Q: What is the target, and where does the binder sit?

A: It is ribosomal RNA large subunit methyltransferase H from Alphaproteobacteria. The site spans helices and loops, mixing hydrophobic and charged side chains.

Q: The target sequence is: MRISIVAIGRARMGSEAKLFQYYSDKLSMWQMSLIEKEVRKQVAPNKTISAEGDLISRAISKNSFIIAMDEKGKQVTSREFAKILSRQKDIGCGEVAFLIGGADGLSPTLIKRADLVLSLGQLTWPHLMARVLLIEQIYRAQQIIMGHPYHRD

The starting 92-residue minibinder is: MKNKKFSKKTLKAIKRILKEAYKKPFGFFSKILTKEELDELLDKIKTEKDLEKFAKYVREKMIKEGMSEKLLNRNDVLFLYVFFEAEETENQ

Computed backbone of the complex, before any changes:
Amino acid sequence: MRISIVAIGRARMGSEAKLFQYYSDKLSMWQMSLIEKEVRKQVAPNKTISAEGDLISRAISKNSFIIAMDEKGKQVTSREFAKILSRQKDIGCGEVAFLIGGADGLSPTLIKRADLVLSLGQLTWPHLMARVLLIEQIYRAQQIIMGHPYHRD
Amino acid sequence: MKNKKFSKKTLKAIKRILKEAYKKPFGFFSKILTKEELDELLDKIKTEKDLEKFAKYVREKMIKEGMSEKLLNRNDVLFLYVFFEAEETENQ
């Protein structure tokens, strides 16, 4: 099973990119890809969410299980999150795609299209850290599934 | 290990990030440290080893205060971010 993260915003060769790679390198259970999208500056401010939504939509594979990351989404425990990923593997899902919007969130169309809408909690971090918090939770889910002591209730 | 002093630029970056984490609405630093205690501890950070000691102290205090695993995990990510930012700034 592949895991894709489709995220708005480009993390340059900075601390966010290094930290993302740190957790990505620890994944052995799944093939991980990060797909970064960014709207060019010629878009009117009130149309940014829609334009970002179009970019994300074109990046999603036809048969992906879509998980939208949204502040108003369901909060789950790390064990519940691991169970969601394990269930998708068990039913033969080829790809799970996580969607992370820009500063103003995901388009309503993408949220309605998603198979699941989850929250990382209220974010007080820089925007580019949302993907880092997500990949850490994915790594933690791997450790739970493997029975590794990294996760403690 | 790392006894080399950070540059003034790097120390400024470290302090900026940690002071911003203190001001955030979830406020986990404010549950374990006063503003005065934070400022005093940050002024003691000169080397990477000092930063490691501070990170360990904060984490141990969060455990003693009974803070959730979710907050401990976010604290771990915060300090990894600080260490990577410090390394990036030192190489500039």

How should I read the outcomes?

A: All structures and binding effects here are computed predictions, not experimental findings. Each step mutates the running best binder, whose helices 1 and 4 face the target.

Q: What does L80W+F84D do?

A: In helix 4, Leu80 touches target Leu19, and Phe84 lies against target Lys18, Leu19 and Tyr22. The variant is a poorer predicted binder and is dropped. It has no reliable pose; added bulk or a carboxylate on a hydrophobic patch could be responsible.

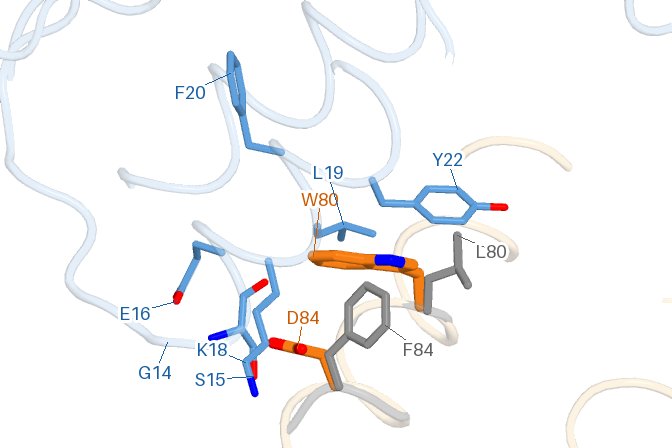
L80W+F84D overlaid on the earlier pose, with old side chains gray, new ones orange, and target residues including Lys18, Leu19 and Tyr22 blue. Throughout, dashed lines are the polar contacts of just the one model drawn; the text follows the consensus of the predictions, so the two can differ.

Q: And F84Y alone?

A: This adds a hydroxyl to the ring covering that patch. It is predicted to destabilize the complex, so binder Phe84 stays. The pose is uncertain, but burying a polar group may be costly.

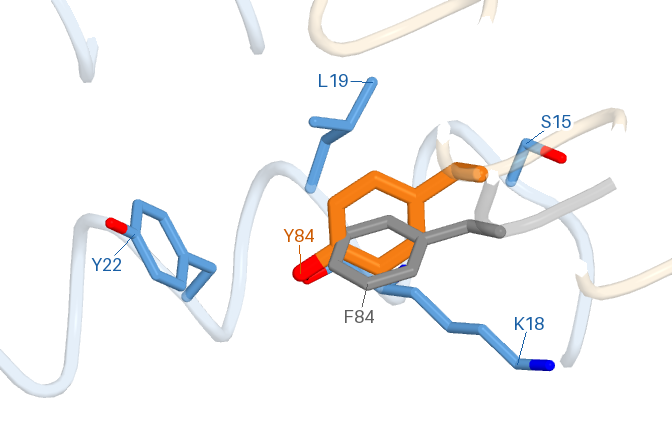
F84Y beside target Lys18, Leu19 and Tyr22.

Q: What about K24L?

A: Lys24, in helix 1, rests on target Thr124. Leucine gives a poorer predicted binder and is discarded. Without a dependable pose, contacts cannot explain why.

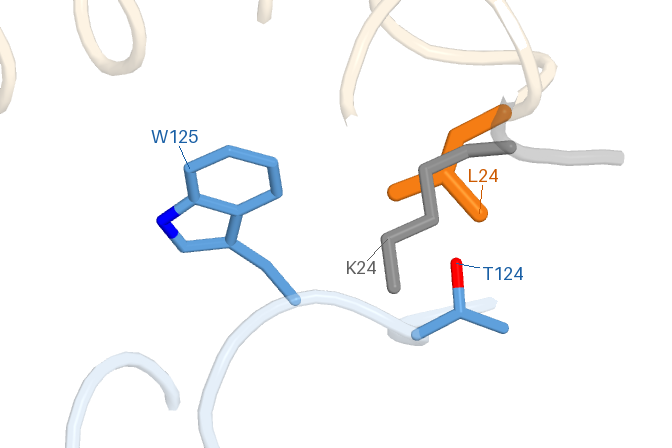
K24L near target Thr124 and Trp125.

Q: How does P25F fare?

A: Binder Pro25 also touches target Thr124. The mutation is predicted to stabilize the complex and enters the running best. Phe25 reaches target Trp125 as well, suggesting useful aromatic packing, though contacts elsewhere shift too.

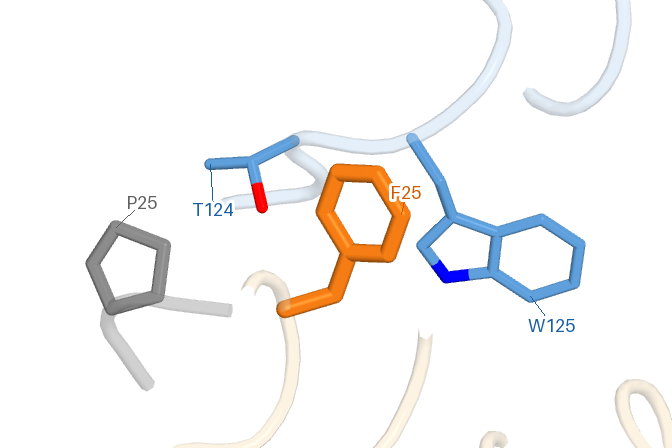
P25F by target Thr124 and Trp125, with the old binder overlaid on the new pose.

Q: What happens with N73E+R74Q?

A: In helix 4, Asn73 hydrogen-bonds to target Arg140, and Arg74 to the target's Leu120 backbone. The pair makes a better predicted binder and is kept. Glu73 forms a salt bridge with Arg140 and hydrogen bonds to target Ser78 and Gln137. Gln74 bonds to the target backbone at Leu120, Gln122 and Leu123. The richer polar network probably helps, but neither mutation can be credited alone.

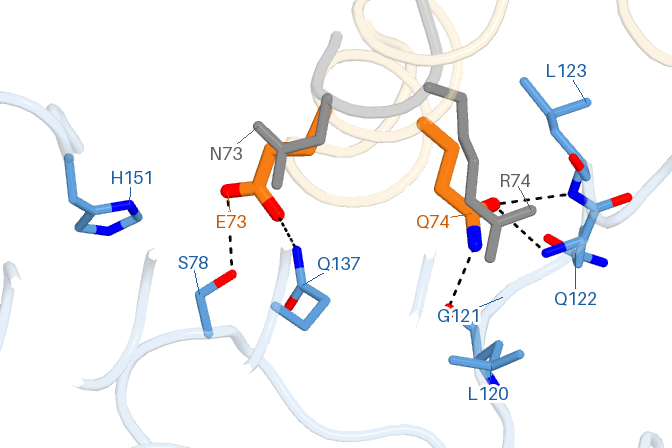
N73E+R74Q among target Ser78, Leu120, Gln122, Leu123 and Gln137.

Q: And F25L+E73W?

A: Binder Phe25 now lies along target residues Gln122 to Trp125, while Glu73 holds its polar network. This step is predicted to destabilize the complex greatly and is dropped. Leu25 loses target Thr124 and Trp125, and Trp73 only grazes target Ser78, Gln137 and Arg140. Either loss could matter.

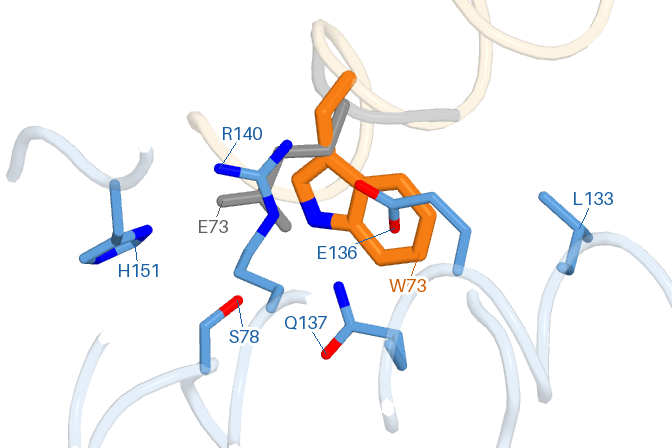
E73W near target Ser78, Gln137 and Arg140.

Q: What comes of L80M+Y81H?

A: Binder Leu80 touches target Leu19, and Tyr81 meets target Ser15, Glu16, Pro126 and Met129. The result is a better predicted binder and becomes the running best. Met80 adds target Tyr22, while His81 gives up Pro126 but hydrogen-bonds to Ser15. Methionine's flexible reach, the new bond, or both may contribute.

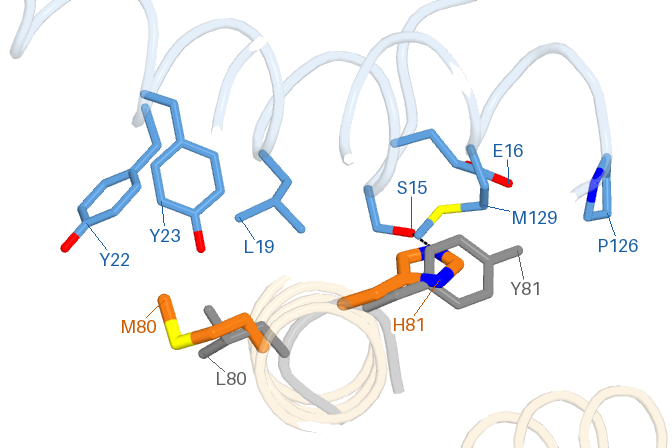
L80M+Y81H against target Ser15, Glu16, Leu19, Tyr22 and Met129.

Q: What about M80F?

A: Binder Met80 sits against target Leu19 and Tyr22. Phenylalanine makes a far poorer predicted binder, so methionine stays. The ring adds target Tyr23, but binder Gln74 loses its packing with target Leu133, and binder His81 with target Ser15. A rigid ring may unsettle the helix despite its local gain.

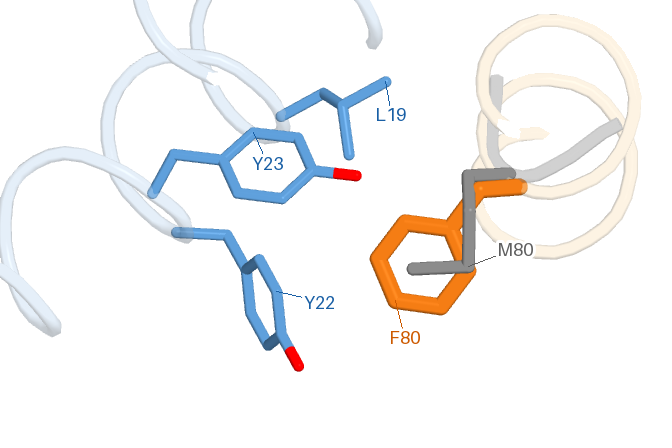
M80F beside target Leu19, Tyr22 and Tyr23.

Q: How does F25K turn out?

A: Binder Phe25 covers target Leu123, Thr124 and Trp125. Lysine is predicted to destabilize the complex and is not kept. It merely brushes Leu123, presumably because a charged chain cannot replace a broad hydrophobic face.

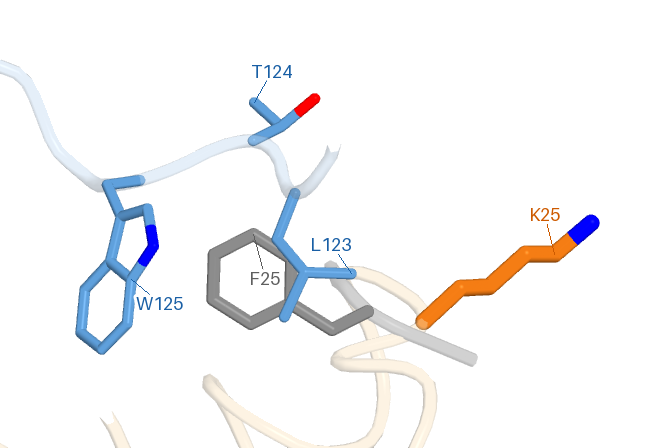
F25K by target Leu123, Thr124 and Trp125.

Q: And K24R?

A: Binder Lys24 now leans on target Pro126. With arginine, the design is a better predicted binder and becomes the running best. Arg24 touches the same proline, so the contacts leave the gain unexplained.

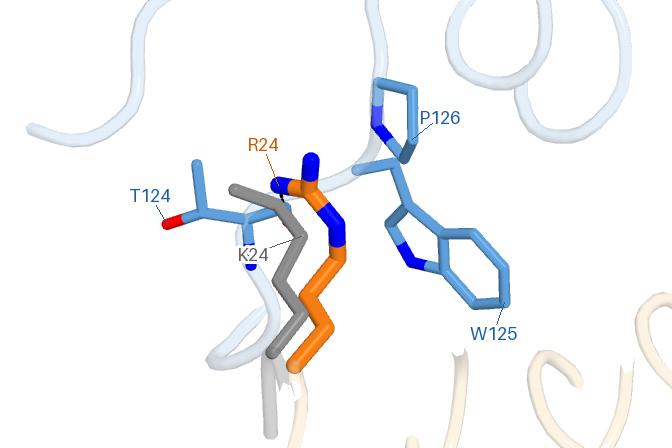
K24R near target Trp125 and Pro126.

Q: What does E88Y do?

A: Glu88, in helix 4, touches target Gly14, bonds to the target's Ser15 backbone and forms a salt bridge with target Lys18. Predicted stability is essentially unchanged, and Glu88 stays. Tyrosine still meets Gly14 and Lys18 but loses both polar links, which its ring packing may offset.

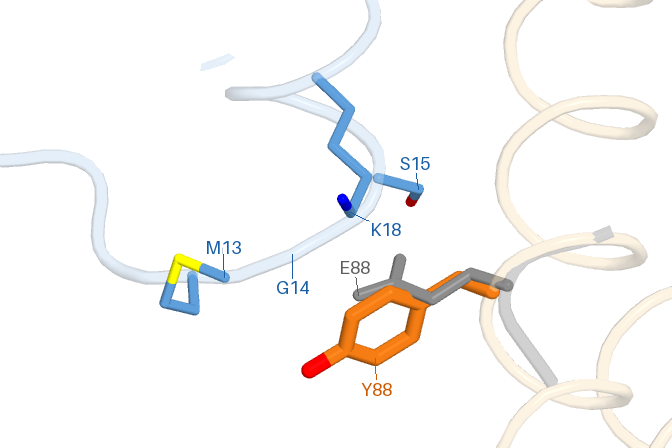
E88Y beside target Gly14, Ser15 and Lys18.

Q: What about F25I?

A: Binder Phe25 still spans target Leu123 to Trp125. A poorer predicted binder results, and phenylalanine is retained. Ile25 reaches only Leu123, suggesting that hydrophobicity without the ring's reach is insufficient.

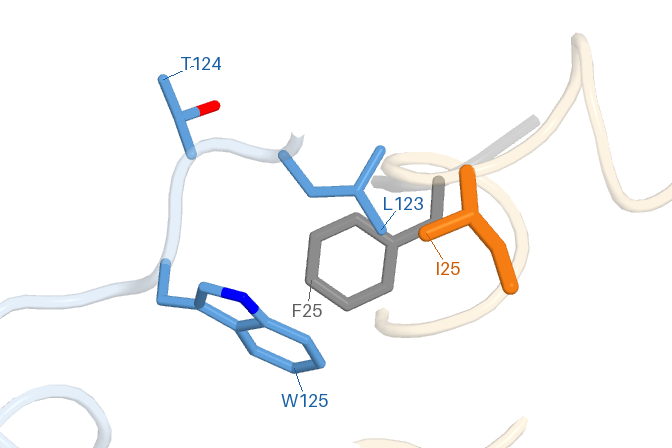
F25I by target Leu123, Thr124 and Trp125.

Q: How does R24K+Q74F fare?

A: Binder Arg24 touches target Pro126. Binder Gln74 hydrogen-bonds to the target's Trp125 and Leu120 backbone, and rests on its Leu133. The pair is predicted to destabilize the complex severely and is dropped. Lys24 scarcely reaches Pro126, while Phe74 meets target Leu123 and Trp125 without either bond. Those lost bonds probably add to the cost of undoing K24R.

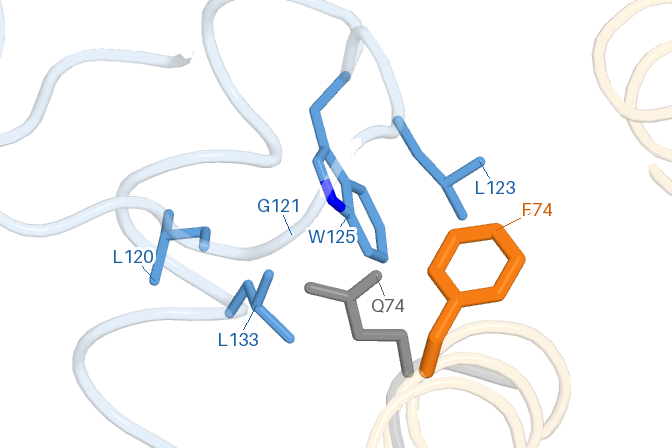
Q74F among target Leu120, Leu123, Trp125 and Leu133.

Q: What happens with K70Q+E73N+E88Y?

A: Binder Lys70 bonds to the target's Val76 backbone and Gln137. Glu73 engages target Ser78, Gln137 and Arg140, and Glu88 target Gly14, Ser15 and Lys18. Together the mutations are predicted to stabilize the complex, and all three are kept. Gln70 hardly touches the target, Asn73 simply rests on Arg140, and Tyr88 bonds to the target's Met13 backbone. With two salt bridges gone, the contacts do not readily explain the gain, and E88Y alone makes little difference.

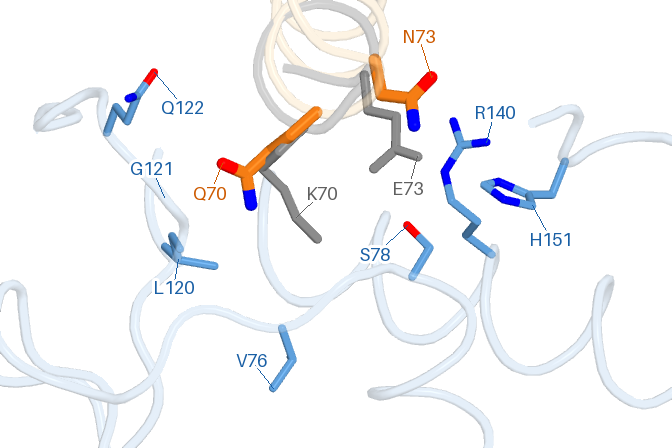
K70Q+E73N near target Val76, Ser78 and Arg140.

Q: And L71N+N73R?

A: Binder Leu71 lies against target Leu123, and Asn73 against target Arg140. This variant is a poorer predicted binder and is discarded. Asn71 loses Leu123. Arg73 gains a salt bridge to target Glu136 and a hydrogen bond to target Gln137, but sits close to Arg140. Repulsion or lost hydrophobic packing may outweigh the new bonds.

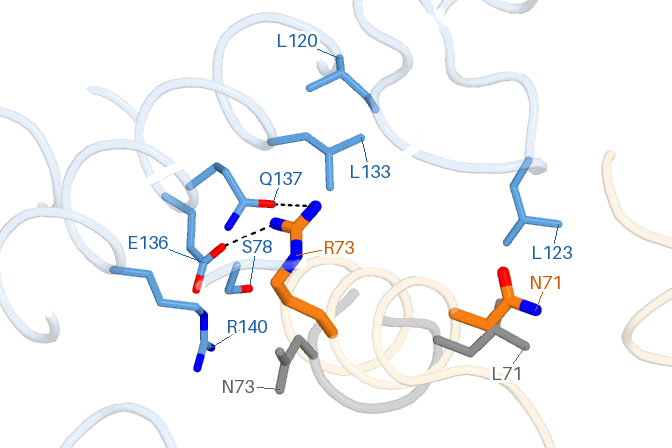
L71N+N73R among target Leu123, Glu136, Gln137 and Arg140.

Q: What does Q70W do?

A: Binder Gln70 only skims the target loops around Val76 and Leu120. Tryptophan is predicted to destabilize the complex, so glutamine stays. The ring settles against target Val76, Leu120 and Gln137, but binder Tyr88 loses its bond to target Met13, perhaps because the bulk shifts helix 4.

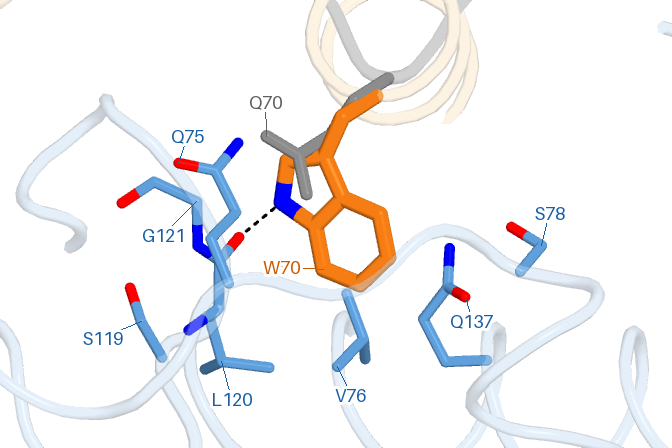
Q70W beside target Val76, Leu120 and Gln137.

Q: Which design is best overall?

A: The one carrying K24R+P25F+K70Q+R74Q+L80M+Y81H+E88Y, a far better predicted binder than the start, with a confidently modelled interface.

Its sequence is: MKNKKFSKKTLKAIKRILKEAYKRFFGFFSKILTKEELDELLDKIKTEKDLEKFAKYVREKMIKEGMSEQLLNQNDVLFMHVFFEAEYTENQ

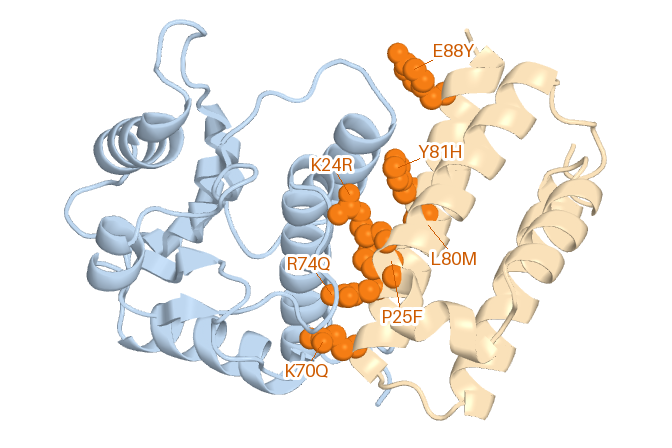
The final complex, with the target pale blue, the binder pale orange and side chains that differ from the start as orange spheres.

Q: What does this target want from a binder?

A: On binder helix 1, the predictions favor Phe25 against target Leu123 and Trp125, and Arg24 beside target Pro126. On helix 4, they favor flexible Met80 and nonpolar Phe84 over target Leu19 and Tyr22, with hydrogen bonds from Gln74 to target Leu120 and Trp125, His81 to target Ser15, and Tyr88 to target Met13. The helix 4 gains all come in combinations, so individual credit is uncertain.

The predictions disfavor lysine or isoleucine at binder position 25, leucine at 24, bulky rings at 70 and 80, and a hydroxyl at 84. Combined steps also caution against rings at 73 and 74, and positive charge near target Arg140. Extra local contacts are not enough when contacts elsewhere along the helix give way.